Antibody mutations at the interface with an Abi family protein

The starting design is an antibody Fv that sits against an Abi family protein from Bacillota, mainly through its three heavy-chain loops. All structures here are computed, and every verdict on binding rests on a prediction, not a measurement.

Target, possibly one domain of the protein: MYRTIKPKLSTKEQIEHLEKKGVKFVLISREEATDYLTKHNNYFKLTAYRKNFQKHPAGKFKGQYIGLDFQMLKDLAIIDMRLR

Starting design: VH: EVQLVQSGAEVKKPGASVKVSCKASGYTSTNYIIHWVRQAPGQGLEWIGGILPHSGFAFYRRKFQGRVTMTADTSTSTVYMELSSLRSEDTAVYYCARGDTPIRRRLAYWGQGTLVTVSS VL: DVQVTQSPSSLSASVGDRVTITCRSSQSVSNSNGKYLLSWYLHKPGKAPQLLIYEASKRASGVPDRFSGSGSGTDFTLTISSLQPEDFATYYCQQYGFFPRTFGQGTKVEIK

Computed backbone of the complex, before any changes:
């Protein structure tokens, strides 16, 4: 197994978890992002692309992503699939 | 102030490669995507691709897949675009550009441009 | 890919004229937050492009208020209310809502 099995989050919980990590919904609405995750059931694969983005190293926002929008995760996933 | 300073003009023969640098200053975050855009003589602007310097993850317009490679050196705040198997139609001014914020994709900051001429 | 088409390809105008350039996308560039992900750039020979308008209607920092953008859905307009000598340039619209990013073919504004 490449990854451990984790409790399934609802799509609403998936979005809330991303927001808690500092992921923004400026380029794509929360509603469109929710629909995308629901339709594709790809939360774990999509969120793996977060590693490409810097997080706050200290302070009040430690561990939250800097400058990351959900659309950027979607764009990276689509680009990565096309490269393969 | 945010500045993007590019390497100087290049003259290349068909079949060669060119590597253009883009040195960033005036900001410290590596989460800003650096985009590359070109303009051939008599043509409009054409987006080539972009790179996220923090991880080195690069993404390219399909037209350039297999011929373009973008890399980053975070220790020098420099991004590179290499275009191989050059043809005469690759003659263009090449620009690097950055958004006004890490999330926004509108290109507020541009390098001065690098003329690449491909001739026999 | 989302196609973006500008009109006209070129125009001649005098200082003080009102200039209007249109941009049409092959599909809507609005998102569900009501933002139109369309920008306008000014480009002069030998200089880097300059961002003028983003989100269809918002002026970028330092852009004079004679520049305005409007439109929705697939149809967008850049207006220069009173053309100045420094405004003779090529103008590009760009959609940034979809991969890949696409520019219009450009509109050259020339002095009459």
């Amino acid at each position: 197994m490449y990854r451990t099995i984790k409790p399934k989050l609802s799509t609403k919980e998936q979005i809330e978890h991303l927001e808690k990590k500092g992921v923004k919904f400026v380029l794509i609405s929360r509603e469109e992002a929710t629909d995308y995750l629901t339709k594709h059931n790809n939360y774990f694969k999509l969120t793996a692309y977060r590693k490409n983005f810097q997080k706050h190293p200290a302070g009040k926002f430690k561990g939250q992503y800097i400058g990351l929008d959900f659309q950027m995760l979607k764009d990276l996933a689509i680009i990565d699939m096309r490269l393969r | 102030e945010v500045q993007l300073v590019q390497s100087g003009a290049e003259v290349k023969k068909p079949g060669a490669s060119v590597k253009v640098s883009c040195k960033a200053s005036g900001y410290t975050s590596t989460n800003y995507i650096i985009h590359w855009v070109r303009q051939a003589p008599g043509q409009g602007l054409e987006w080539i691709g972009g790179i996220l310097p923090h991880s080195g993850f690069a993404f390219y317009r399909r037209k350039f897949q297999g011929r373009v490679t973008m890399t980053a050196d975070t220790s020098t705040s420099t991004v590179y675009m290499e275009l191989s198997s050059l043809r005469s139609e690759d003659t263009a001014v090449y620009y690097c550009a950055r958004g006004d914020t890490p999330i926004r994709r509108r290109l507020a900051y541009w390098g001065q441009g690098t003329l690449v001429t491909v001739s026999s | 890919d989302v196609q973006v088409t500008q009109s006209p390809s070129s125009l001649s105008a005098s200082v003080g004229d009102r200039v209007t350039i249109t941009c049409r996308s092959s599909q809507s560039v609005s998102n569900s937050n009501g933002k139109y992900l369309l920008s306008w750039y000014l480009h002069k020979p030998g200089k880097a492009p300059q961002l003028l308008i983003y989100e269809a209607s918002k002026r970028a920092s330092g852009v004079p208020d004679r520049f305005s953008g409007s439109g929705s859905g697939t149809d967008f307009t850049l207006t220069i209310s009173s053309l100045q000598p420094e405004d003779f340039a090529t103008y590009y619209c760009q959609q940034y809502g979809f991969f890949p990013r696409t520019f219009g073919q450009g509109t050259k504004v020339e002095i009459k």

The prefixes H: and L: mark the antibody's heavy and light chains, each numbered sequentially, and residues without a prefix are the target's. CDR-H1 meets the target's loop residues F53, Q54 and I66. CDR-H2 stretches from N52, F53 and Q54 to the helical residues L76 and I79. CDR-H3 lies against L27, G67 and D69 and forms a salt bridge with D75, while the light chain reaches L27, E32 and I79. Each round tests a mutation on the working design, meaning the best one so far.

1. Q: What does H:H54N do in CDR-H2? A: It ranks lower than the starting design. The histidine rests against F53 and Q54, whereas the variant cannot be placed reliably. Asparagine remains polar but probably lacks the ring surface that suits this spot.

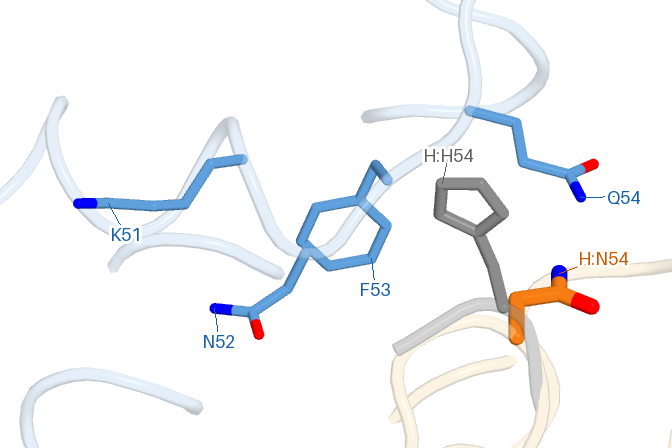
H:H54N is shown near K51, N52, F53 and Q54, with the old side chain gray, the new one orange and target residues blue. In every panel, a dashed line is a polar contact in that particular model; the description keeps to bonds found in a majority of the models.

2. Q: How does H:F57L fare in the same loop? A: It underperforms in silico. Phenylalanine lies against N52 and L76, and the leucine variant has no dependable pose. Since leucine is also hydrophobic, the ring's size or flat shape may be what matters.

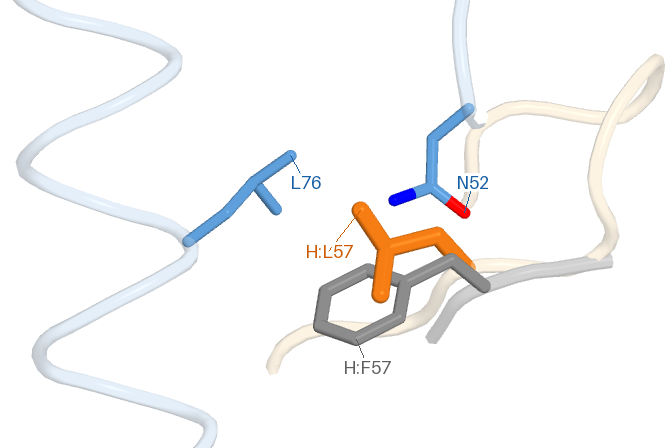
H:F57L is overlaid on the earlier pose beside N52 and L76.

3. Q: What follows from H:S55K in CDR-H2? A: The modelled interface deteriorates sharply. Serine sits against N52 and hydrogen bonds to it. A long, charged lysine plausibly cannot fit such a close polar contact, although its own placement is uncertain.

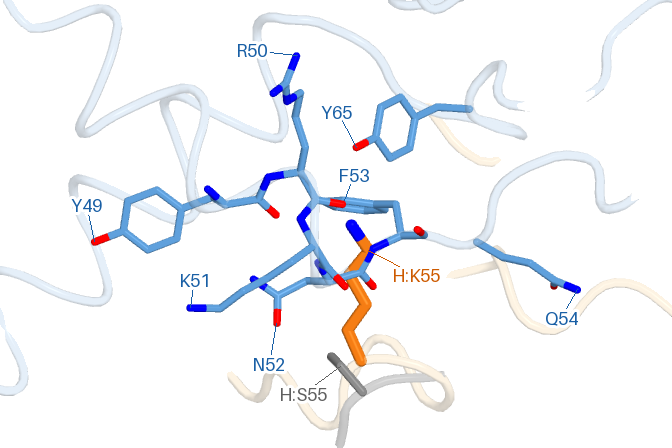
H:S55K appears on the earlier pose among target residues including Y49, K51, N52 and Y65.

4. Q: What is the result of H:F57V in CDR-H2? A: The predicted effect is negative. No trustworthy pose emerges, but short, branched valine seems unlikely to span N52 and L76 as phenylalanine does. Together with leucine, it suggests that a smaller aliphatic group is a poor substitute for this ring.

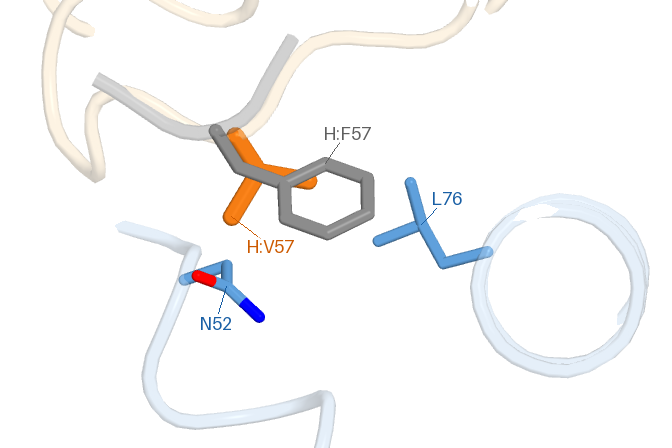
H:F57V is laid onto the earlier pose with N52 and L76.

5. Q: How does H:S55T in CDR-H2 compare with the working design? A: It ranks lower. Threonine keeps a hydroxyl that could in principle bond to N52, yet the model cannot settle the complex. Its extra methyl may crowd the site, which would fit the larger penalty for lysine.

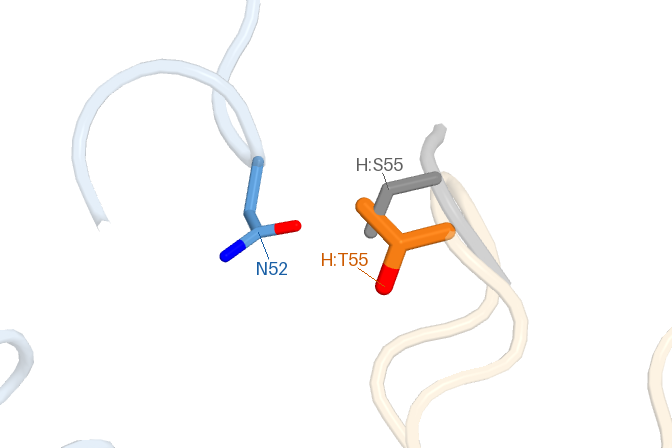
H:S55T is shown next to N52.

6. Q: What does H:F59V do further along CDR-H2? A: It is predicted to weaken binding. Phenylalanine makes a hydrophobic contact with I79 on a target helix. The variant's contacts are unresolved, but valine may be too short to cover that surface.

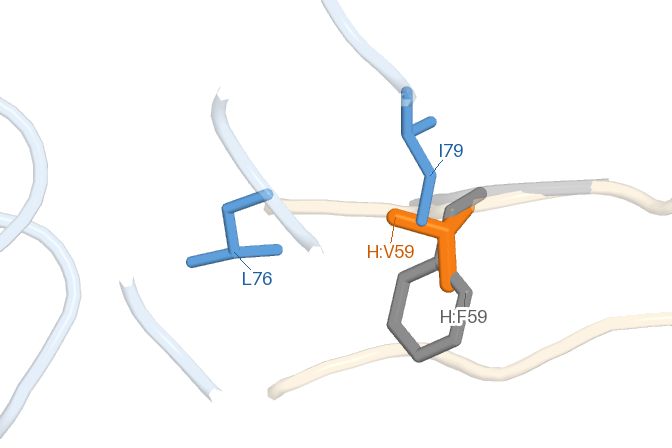
H:F59V is superimposed on the earlier pose near L76 and I79.

7. Q: What happens with H:N31V in CDR-H1? A: The modelled interface deteriorates. Asparagine nestles against F53 and Q54 and hydrogen bonds to the backbone of Q54 and I66. Valine's side chain cannot make those bonds, a likely cause, though the variant gives no reliable structure to confirm it.

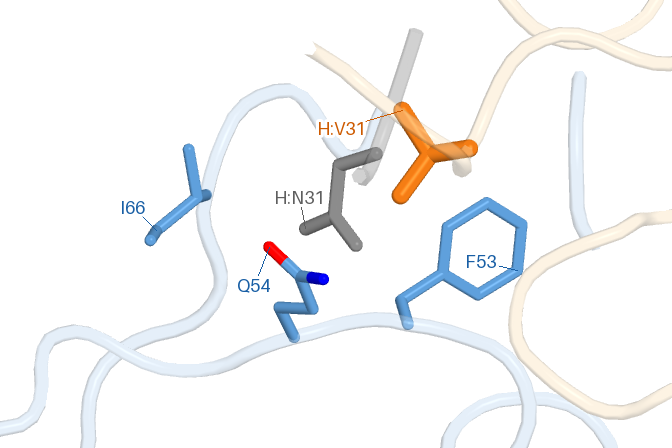
H:N31V is drawn with F53, Q54 and I66.

8. Q: How does H:R104K fare in CDR-H3? A: The variant underperforms in silico. Arginine only grazes V26, and lysine preserves its positive charge, yet the pose becomes uncertain. The contacts do not explain this result.

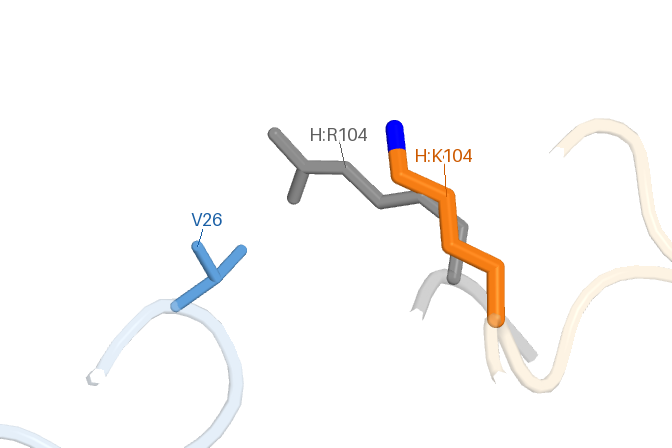
H:R104K is set on the earlier pose beside V26.

9. Q: What is the effect of H:L52W in CDR-H2? A: The predicted effect is strongly negative. Leucine fits against N52 and F53, while the tryptophan variant finds no convincing placement. The bulky indole probably needs more room than this part of the interface offers.

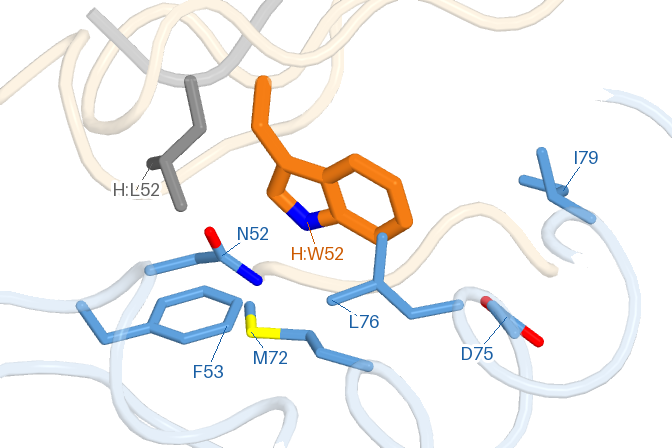
H:L52W is shown amid N52, F53, M72, D75, L76 and I79.

10. Q: Where does H:F59G in CDR-H2 rank? A: It ranks far lower. Glycine removes the side chain that meets I79, and the complex is no longer modelled with confidence. The larger loss than with valine suggests that hydrophobic bulk matters here, though added backbone flexibility could contribute.

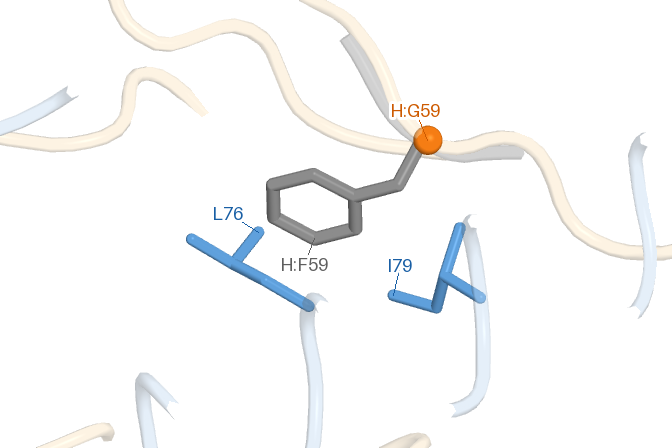
H:F59G is overlaid on the earlier pose with L76 and I79.

11. Q: What comes of H:L52G in CDR-H2? A: This mutation is predicted to weaken binding. Glycine has no side chain to lay against N52 and F53, and the resulting pose is doubtful. Read alongside tryptophan, it points to a preference for a medium-sized side chain.

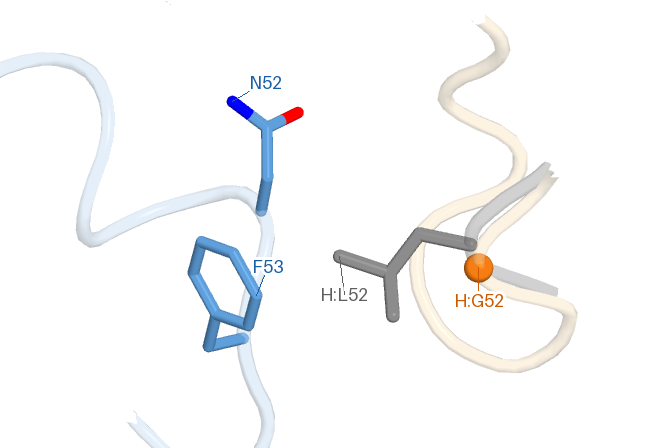
H:L52G appears on the earlier pose next to N52 and F53.

12. Q: How does H:N31R perform in CDR-H1? A: It underperforms in silico, so the starting design remains the working design. Arginine can donate hydrogen bonds, but it is probably too long to reproduce asparagine's bonds to the Q54 and I66 backbone. Its own contacts cannot be assigned reliably.

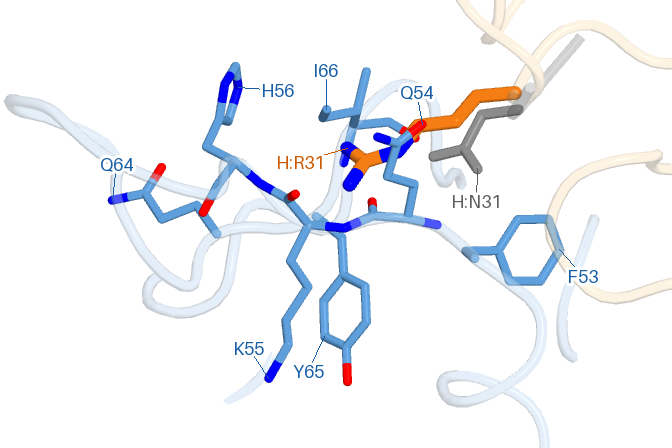
H:N31R is placed on the earlier pose among target residues including F53, Q54, K55 and I66.

13. Q: What does H:P102L do in CDR-H3? A: The modelled interface improves, and the mutation joins the working design. Proline contacts only G67, whereas leucine reaches L27, D69 and M72. A longer nonpolar side chain plausibly covers the hydrophobic L27 and M72 better. Elsewhere, H:T30 gains a backbone hydrogen bond to Q54, and H:F57 gains contact with I79 and R84.

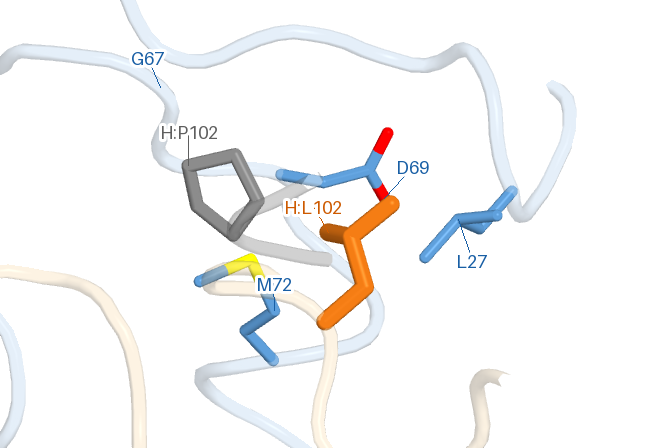
H:P102L is shown with L27, G67, D69 and M72, the old binder laid onto the new pose.

14. Q: What happens with H:D100P in the same loop? A: It outperforms the working design in silico and is carried forward. Neither residue touches the target consistently, but the pose shifts. H:T30 now meets I66, H:I33 meets M72 and H:W47 meets I79, while H:T30 loses its hydrogen bonds to Q54 and H:L52 leaves N52. Proline may act indirectly, by restricting the loop's shape or by removing a charge.

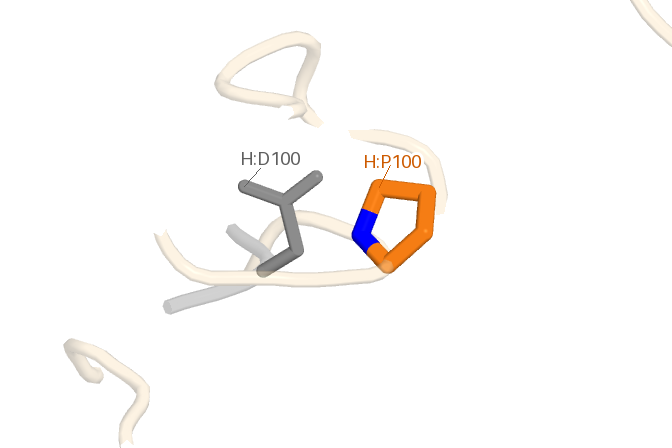
H:D100P is shown with the old binder laid onto the new pose and no target residue near enough to draw.

15. Q: How does H:R105H fare in CDR-H3? A: It is predicted to weaken binding greatly and is dropped. Arginine lies against L27 and forms the salt bridge with D75. Histidine is shorter and mostly uncharged, so it probably cannot sustain that pairing, although the variant's pose is unresolved.

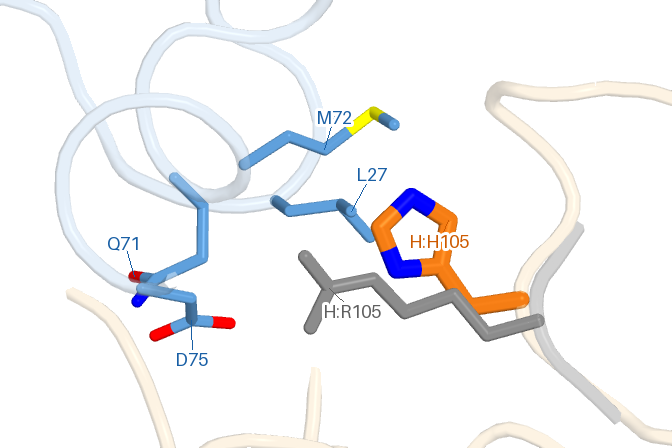
H:R105H is drawn near L27, Q71, M72 and D75.

16. Q: What is the result of H:N31L in CDR-H1? A: It ranks far below the working design. Leucine resembles asparagine in size but has no amide to bond with the Q54 and I66 backbone, and no credible pose results. Taken with valine and arginine, this suggests that the site needs a short polar group with the right geometry.

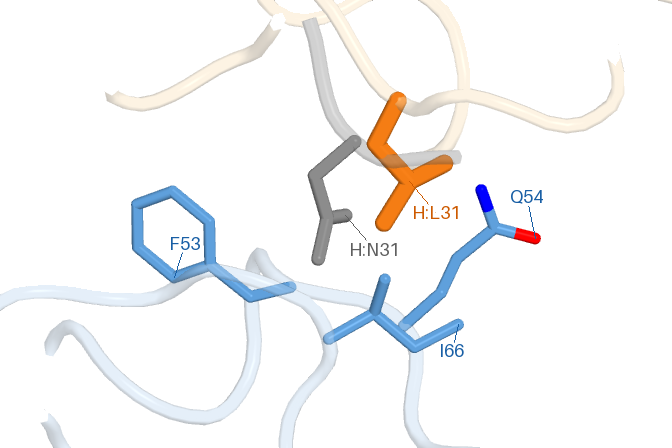
H:N31L is superimposed on the earlier pose beside F53, Q54 and I66.

17. Q: What follows from H:F59L in CDR-H2? A: The modelled interface deteriorates markedly, and phenylalanine stays. Both side chains contact L76 and I79, so the local partners do not explain the drop. The losses lie elsewhere: H:T30 parts from I66, H:N31 from F53 and H:I33 from M72. The ring may help seat the whole antibody, which would also fit the valine and glycine results.

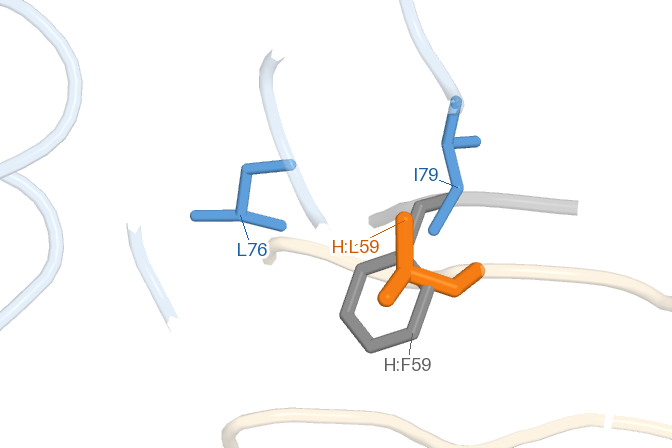
H:F59L is shown against L76 and I79.

18. Q: What does L:F98Q do in CDR-L3? A: The predicted effect is positive, and the mutation is kept. Phenylalanine has no lasting target contact, and glutamine only brushes Q71 and D75. Meanwhile H:L52 regains N52, H:L102 meets G67 and L:S32 hydrogen bonds to the F25 backbone. In exchange, H:F59 loses I79, and L:N31 and L:S32 lose their bonds to the backbone of L27 and S29, respectively. Glutamine may suit its polar neighbours, but the benefit could equally come from these wider adjustments.

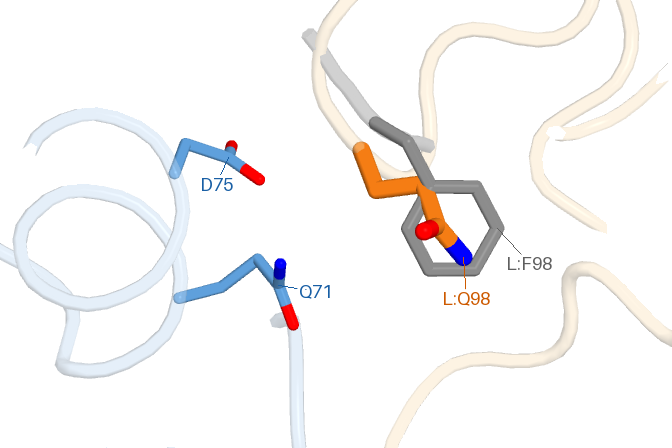
L:F98Q is drawn beside Q71 and D75.

The best design overall carries H:D100P/H:P102L/L:F98Q. It ranks far higher than the starting design, and its interface is predicted with confidence.

Final design: VH: EVQLVQSGAEVKKPGASVKVSCKASGYTSTNYIIHWVRQAPGQGLEWIGGILPHSGFAFYRRKFQGRVTMTADTSTSTVYMELSSLRSEDTAVYYCARGPTLIRRRLAYWGQGTLVTVSS VL: DVQVTQSPSSLSASVGDRVTITCRSSQSVSNSNGKYLLSWYLHKPGKAPQLLIYEASKRASGVPDRFSGSGSGTDFTLTISSLQPEDFATYYCQQYGQFPRTFGQGTKVEIK

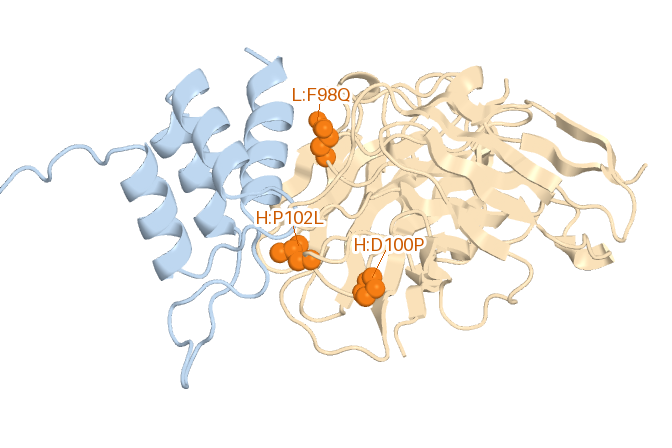
The whole final complex is shown with the target pale blue, the binder pale orange and the side chains that differ from the start as orange spheres.

What does this target want from a binder? Around N52, F53 and Q54, the predictions favor closely fitted side chains: an amide at H:N31 to bond with the Q54 and I66 backbone, a small hydroxyl-bearing residue at H:S55, a medium-sized hydrophobic one at H:L52 and a ring at H:H54. Along the helix bearing D75 and L76, they favor aromatic rings at H:F57 and H:F59 and the long, positive H:R105 opposite D75. In CDR-H3 they prefer proline at H:P100, arginine at H:R104 and the nonpolar reach of H:L102, which ends up against F53 and G67. At the light-chain position near Q71, polar L:Q98 is preferred to phenylalanine.

Other positions share the final modelled interface but are untested. Among them, H:I103 covers K24, V26, L27, G67 and D69, L:F99 lies on M72, D75 and L76, and L:S32 bonds to the F25 and V26 backbone. H:R62 sits near the like-charged R82, with unknown effect.

The predictions argue against shrinking the CDR-H2 rings, enlarging H:S55, making H:L52 much larger or smaller, and giving up the H:N31 amide or the salt bridge to D75. They favor keeping those side chains and seeking gains at CDR-H3 and CDR-L3 positions with little target contact, though even there a conservative mutation can rank lower.